# Side-chain substitutions in a nanobody against ribosomal protein L29

The target was the 50S ribosomal protein L29 from Xanthobacter.

Target sequence: MTVSLRHQAEEAELDLMEYRDWIEILSGTQDEKARRTPEQLANMRIRLGRKEAIAETLGRLADRADARRAAEQGSTAA

Starting nanobody, numbered sequentially along the chain: EVQLVESGGGVVQPGGSLRLSCVASRIPVSSISMAWYRQTPGNQRDWLATIFLSGKLGYADSVKGRFTVSRDNAKNTVYLQMNSLRPEDTALYYCRDNRNGYWGQGTLVTVSS

Backbone model:
Amino acid sequence: MTVSLRHQAEEAELDLMEYRDWIEILSGTQDEKARRTPEQLANMRIRLGRKEAIAETLGRLADRADARRAAEQGSTAA
Amino acid sequence: EVQLVESGGGVVQPGGSLRLSCVASRIPVSSISMAWYRQTPGNQRDWLATIFLSGKLGYADSVKGRFTVSRDNAKNTVYLQMNSLRPEDTALYYCRDNRNGYWGQGTLVTVSS
């Protein structure tokens, strides 16, 4: 299955947003089994940074690809 | 400013069911992650369920299989369907916009024979 850069960027953004939500949930829960320590949360925030970088990079690539496609469409629309 | 209003709380017998509603204003529920929490006296609010931006669902172990979260974009409402209720589910229930940190005012659920 071939996945467009725009689709990949959208999936990375959703994954990033879900991970942010999980950090907040796990930092606030009263359930001792689910609750994360400060060290565990710090490690999750490091991983969050990697997800942010991936989403940003895919977003820029998707924007560039969309712009190239739009320019190609405009040049053929005479 | 975003406002969230919970409703649907009440008194119900053990084993019964209730459906809670969380109506949002000034922001589409389809554009945010929405969560349900509950609070008993003397305790912090405790997470129950989330409908993520993607539409994926998450549940706390204590309610998995009994509670279902859902979203109706046309009514700009998020629901919590609560089945097989137990006395320990008695609490003040809140919805929350996880992205912006807004809370509703709460709706009381009492499970008592």

All structures and binding outcomes described here were computed, not measured.

## Trial 1: T50R/N98S

Predicted affinity for T50R/N98S fell sharply. Binder T50 in CDR2 had only grazed target I25, while N98 in CDR3 had brushed target D21 and E24. The variant could not be placed reliably. A charged arginine may fit poorly beside nonpolar I25, but the substitutions were not tested separately.

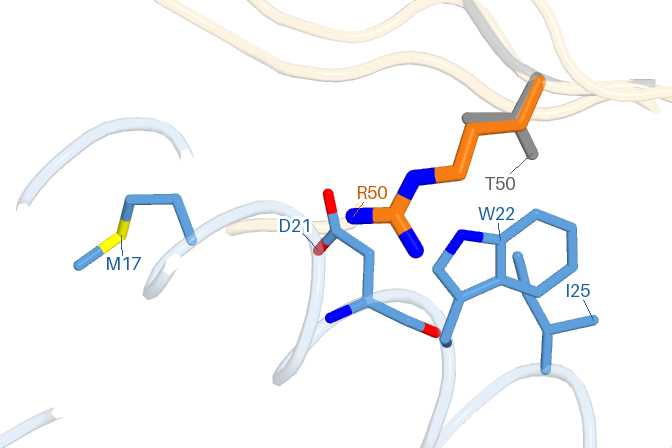
T50R overlaid on the earlier pose near target M17, D21, W22 and I25, with the old side chain gray, the new one orange and target residues blue. Throughout, dashed lines are the polar contacts of just the one model drawn; the text counts only contacts that most of the models share.

## Trial 2: S33N/F52Y

The S33N/F52Y variant was computed to be detrimental to binding. Binder S33 in CDR1 had hydrogen-bonded to target D21, and F52 in CDR2 had rested against target E18, D21 and W22. No dependable pose emerged, and either the larger asparagine or the added tyrosine hydroxyl could have crowded this patch.

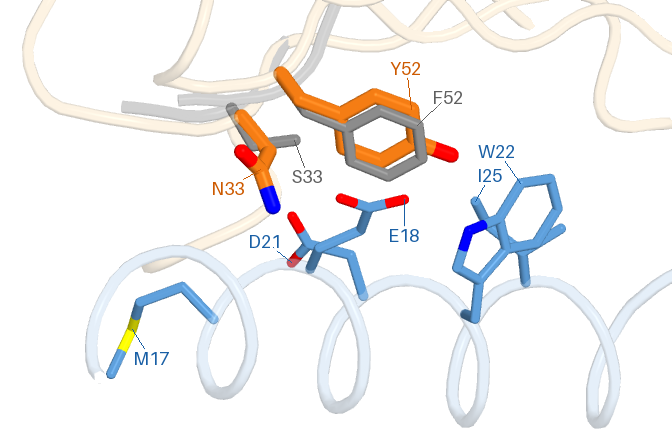
S33N/F52Y overlaid on the earlier pose near target E18, D21, W22 and I25.

## Trial 3: S31K

With S31K, the modelled grip on the target neither tightened nor loosened appreciably. Neither residue made lasting contact from this CDR1 position, so the added charge apparently found no partner.

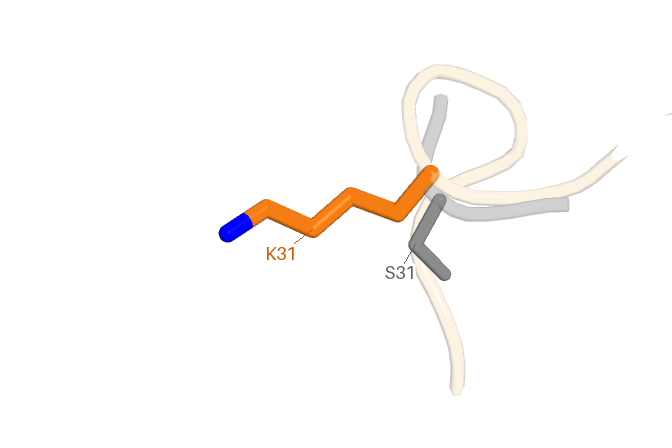
S31K, with no target residue near enough to be drawn.

## Trial 4: S54W

S54W was predicted to be a much weaker binder than the current lead. The small CDR2 serine had lain against target L14. With tryptophan, the pose became uncertain, suggesting too little room for an indole ring.

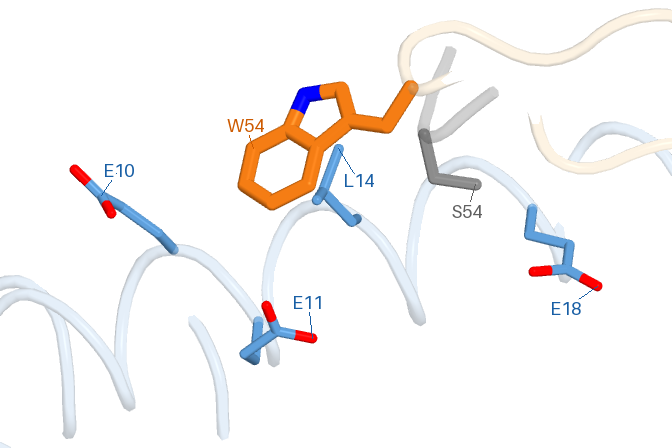
S54W overlaid on the earlier pose near target E10, E11, L14 and E18.

## Trial 5: S33G/F52Y

Once S33G/F52Y was in the sequence, expected affinity was far lower, and no reliable pose was found. Glycine removed the hydroxyl that had bonded to target D21, while tyrosine again altered the ring beside target W22. F52Y was common to this trial and trial 2, making it a suspect, although S33 had changed both times.

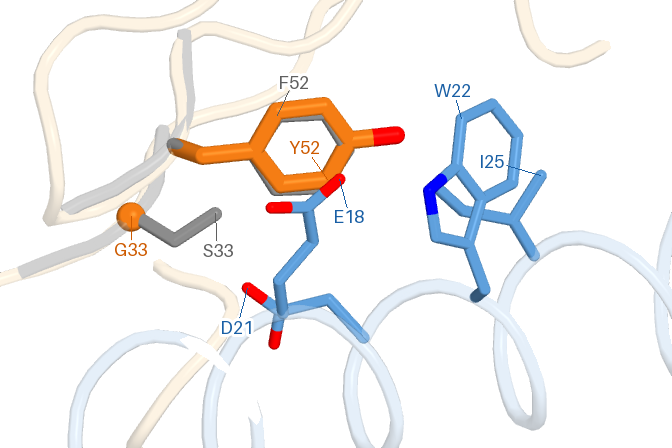
S33G/F52Y overlaid on the earlier pose near target E18, D21, W22 and I25.

## Trial 6: N98I

Modelled binding of N98I was stronger than that of the current lead. Where asparagine had only brushed target D21 and E24, isoleucine packed against both and reached I25. Binder T50 and F52 also settled onto target I25, and binder R96 onto target E24. The branched hydrocarbon probably completed a nonpolar cluster around I25. This variant became the current lead.

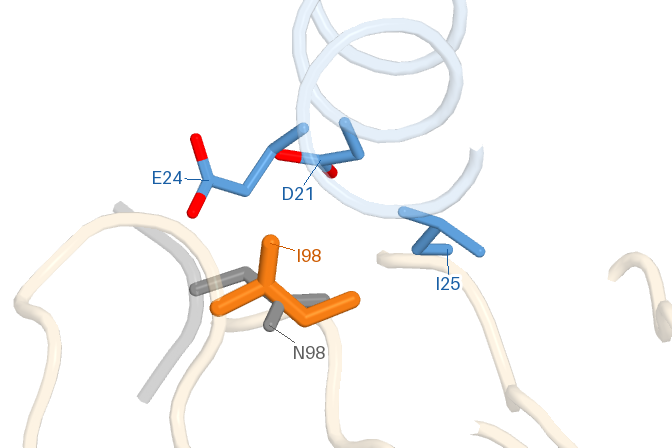
N98I beside target D21, E24 and I25.

## Trial 7: K56R/G101S

Predicted affinity for K56R/G101S stayed about the same. Arginine preserved the salt bridge from CDR2 to target E18, and CDR3 position 101 had no steady contact before or after. Binder S54 gained a hydrogen bond to target E18 without evident benefit, and the pair was not retained.

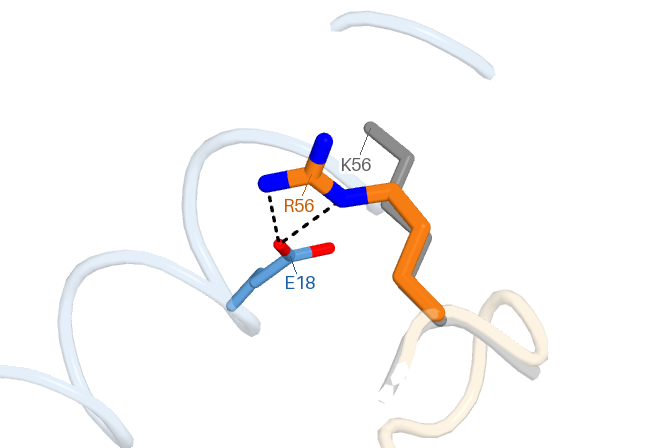
K56R beside target E18.

## Trial 8: R99Q

R99Q proved inconsequential for computed binding and was not kept. The CDR3 arginine had formed a salt bridge with target D21 and a hydrogen bond to the backbone of target M17. Glutamine only hydrogen-bonded to D21, so a positive charge seemed dispensable here.

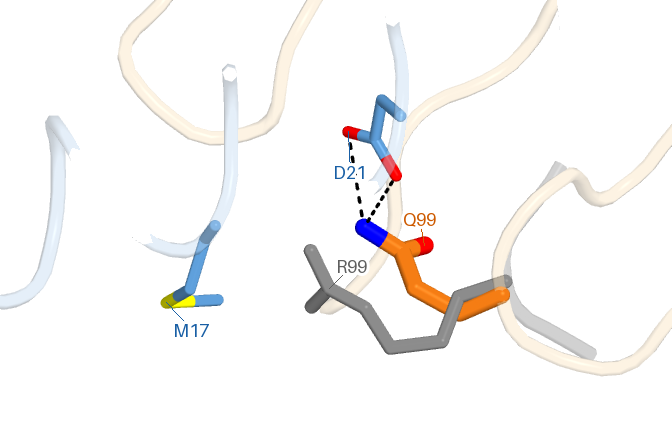
R99Q beside target M17 and D21.

## Trial 9: S33G/R96K

The predicted grip of S33G/R96K loosened. Glycine lost the hydrogen bond to target D21. In CDR3, R96 had packed against target E24 and formed a salt bridge with it, whereas lysine scarcely reached it. Framework Q44 and D46 gained hydrogen bonds to target Q30 and the D31 backbone, respectively, but D46 also approached the like charge of D31. Either substitution could have caused the decline.

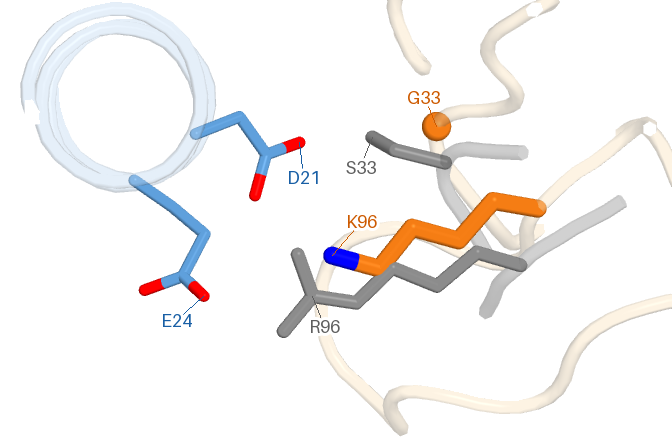
S33G/R96K beside target D21 and E24.

## Trial 10: I98Q

As a variant of the current lead, I98Q was a weaker binder in the model. Glutamine still lay against target D21 and I25, but both it and binder R96 ceased to pack against target E24. A new hydrogen bond from binder S54 to target E18 did not compensate. Like asparagine, this polar amide seemed to fill the site less well than isoleucine.

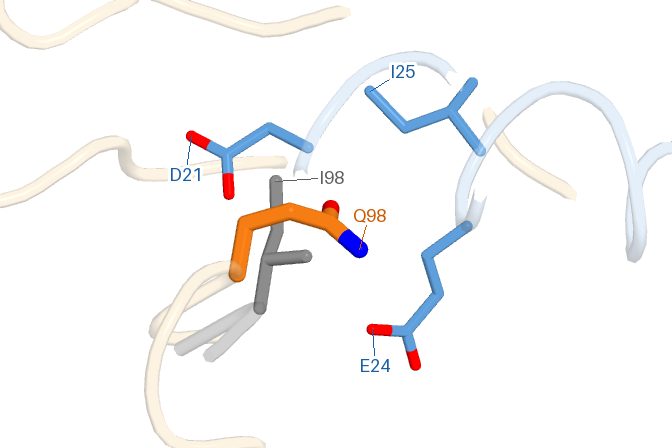
I98Q beside target D21, E24 and I25.

## Trial 11: R96L/R99N

With R96L/R99N in place, expected affinity was much lower, and the pose was unresolved. The substitutions removed the arginines that had paired with target E24 and D21. Because R99Q had been tolerated, R96L was the likelier cause, although the losses may have compounded.

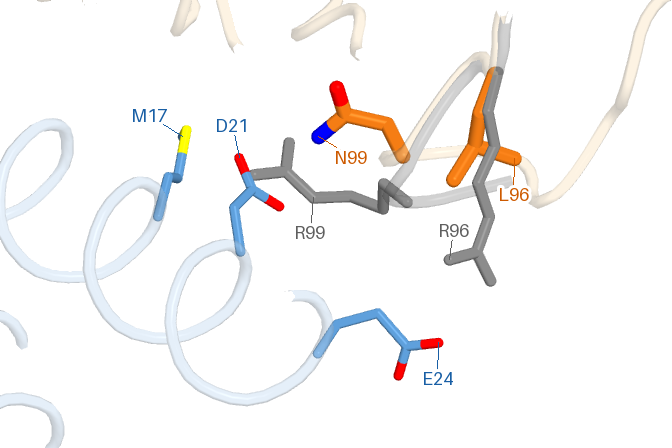
R96L/R99N overlaid on the earlier pose near target M17, D21 and E24.

## Trial 12: F52N

Computed binding of F52N was far weaker than that of the current lead, with no trustworthy pose. The phenyl ring had covered target E18, D21, W22 and I25. A small polar amide presumably could not replace that broad nonpolar surface.

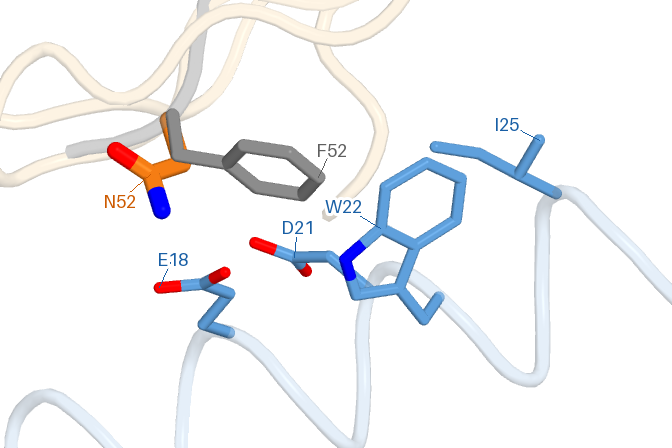
F52N overlaid on the earlier pose near target E18, D21, W22 and I25.

## Trial 13: G58I/I98K

Predicted affinity for G58I/I98K dropped steeply, and the variant could not be positioned with confidence. G58I added bulk where CDR2 had skimmed target W22, while I98K put a charge into the packing around target I25. Either might have been disruptive, even with acidic target residues near the lysine.

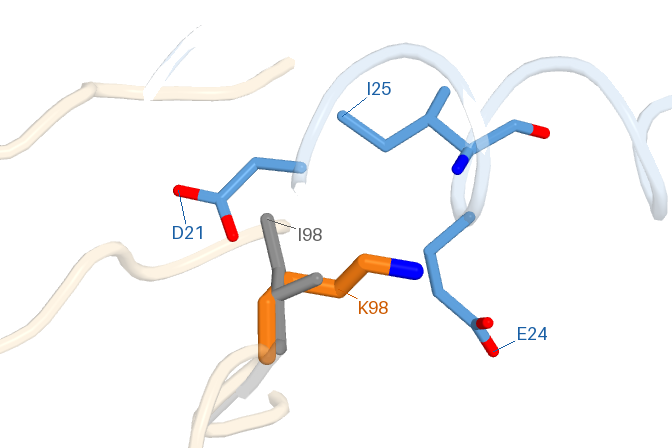
I98K overlaid on the earlier pose near target D21, E24 and I25.

## Trial 14: L53N/R99I

The computed verdict on L53N/R99I was unfavorable. In CDR2, leucine had packed against target L14 and M17, but asparagine kept only M17. Isoleucine at position 99 gave up the arginine's polar bonds and merely grazed target D21. Lost nonpolar contact with L14 was a plausible cause, though it was not isolated.

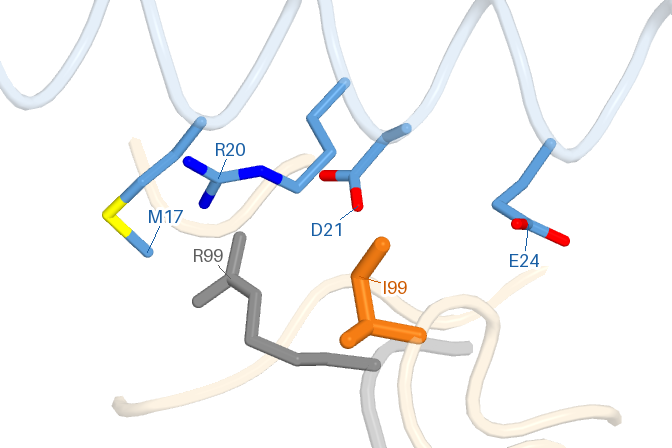
R99I beside target M17, R20, D21 and E24.

## Trial 15: R96T

The modelled grip of R96T slackened. Threonine, short and uncharged, made no steady contact, forfeiting both the salt bridge and the packing with target E24. Binder R99 gained packing against target D21 without making up the loss. This single substitution pointed to R96 as an anchor.

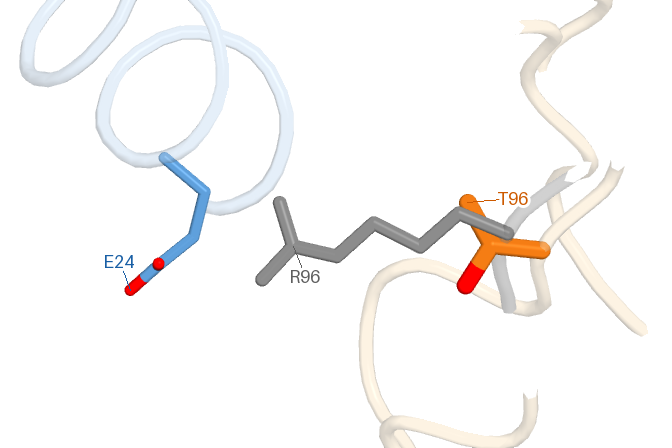
R96T near target E24.

## Trial 16: F52K/S54Q

F52K/S54Q was predicted to bind far more weakly than the current lead and gave no dependable pose. Lysine replaced the ring lying against target W22 and I25, while glutamine enlarged a residue that had just touched target E18. Both positions had already responded poorly to single substitutions, so either could have contributed.

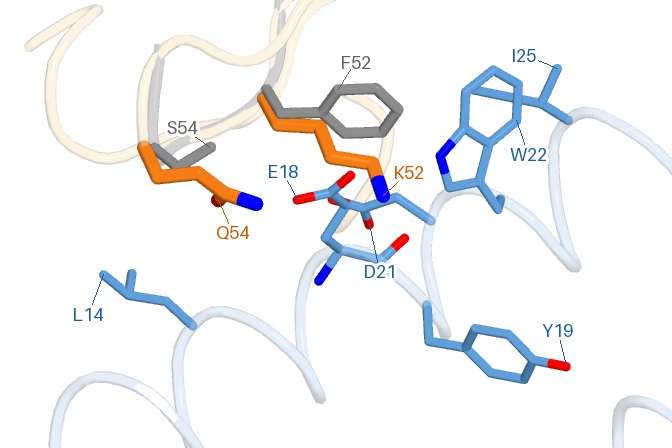
F52K/S54Q overlaid on the earlier pose near target L14, E18, D21, W22 and I25.

## Trial 17: T50F/R99G

Once T50F/R99G was introduced, expected affinity was higher. Threonine had packed only against target I25, whereas phenylalanine also engaged W22. Glycine surrendered the arginine's bonds to target M17 and D21. At target E18, the salt bridge from binder K56 gave way to side-chain and backbone hydrogen bonds involving binder S54. Aromatic packing may have driven the gain, but neither substitution was tested alone. Both entered the current lead.

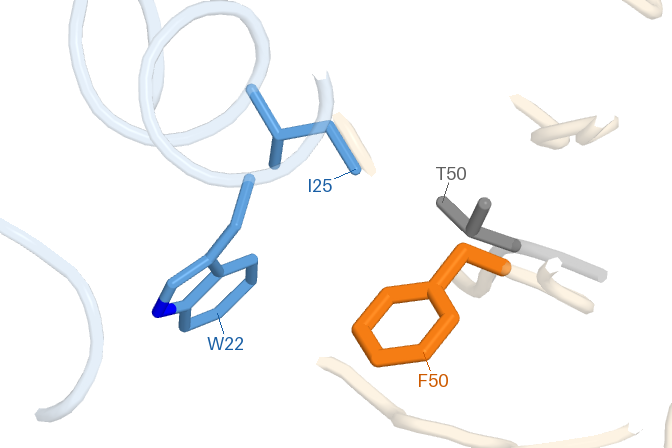
T50F beside target W22 and I25.

## Trial 18: L53P

Modelled binding of L53P exceeded that of the current lead, and the substitution was kept. Leucine had packed only against target L14 in that design, while proline met L14, M17 and E18. Binder S33 also gained packing against target D21. The compact ring probably fitted the helix more closely and may have stiffened CDR2.

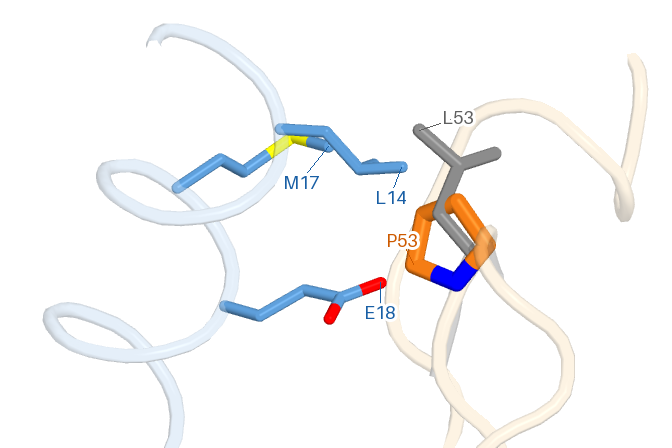
L53P beside target L14, M17 and E18.

## The final design

The best design carried T50F/L53P/N98I/R99G. It was predicted to bind far better than the starting nanobody, with a confidently modelled interface.

Final sequence: EVQLVESGGGVVQPGGSLRLSCVASRIPVSSISMAWYRQTPGNQRDWLAFIFPSGKLGYADSVKGRFTVSRDNAKNTVYLQMNSLRPEDTALYYCRDIGNGYWGQGTLVTVSS

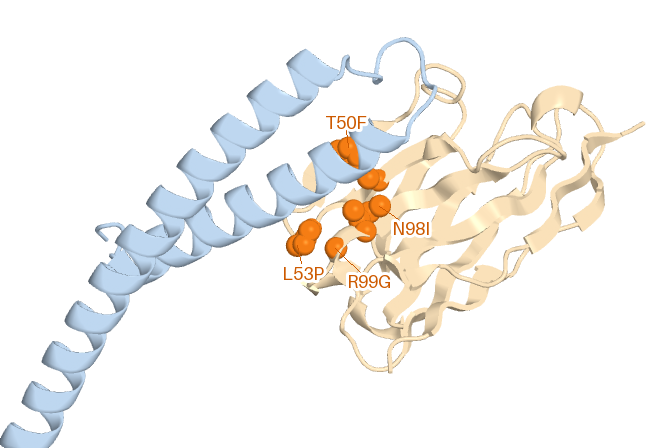
The final complex, with the target pale blue, the binder pale orange and side chains differing from the start shown as orange spheres.

## What the target wants from a binder

The predictions favored nonpolar cover over helical target residues W22 and I25, supplied by binder W47, F50 and F52, with I98 spanning target D21, E24 and I25. At binder position 53, they favored a compact proline against target L14, M17 and E18.

Polar contacts bordered this core. Binder R96 paired with target E24, and the small serines S33 and S54 hydrogen-bonded to target D21 and E18, respectively. Framework D46, A60 and D61 met the target loop from T29 to K33, although those positions were never varied.

The predictions argued against replacing binder F52 or R96, putting a bulky residue at position 54, or placing polar side chains at position 98. Arginine at position 50 and loss of S33 were also suspect, but appeared only in paired substitutions. Despite the acidic target surface, the salt bridges from binder K56 and R99 appeared expendable, and an added charge at position 31 brought no predicted gain.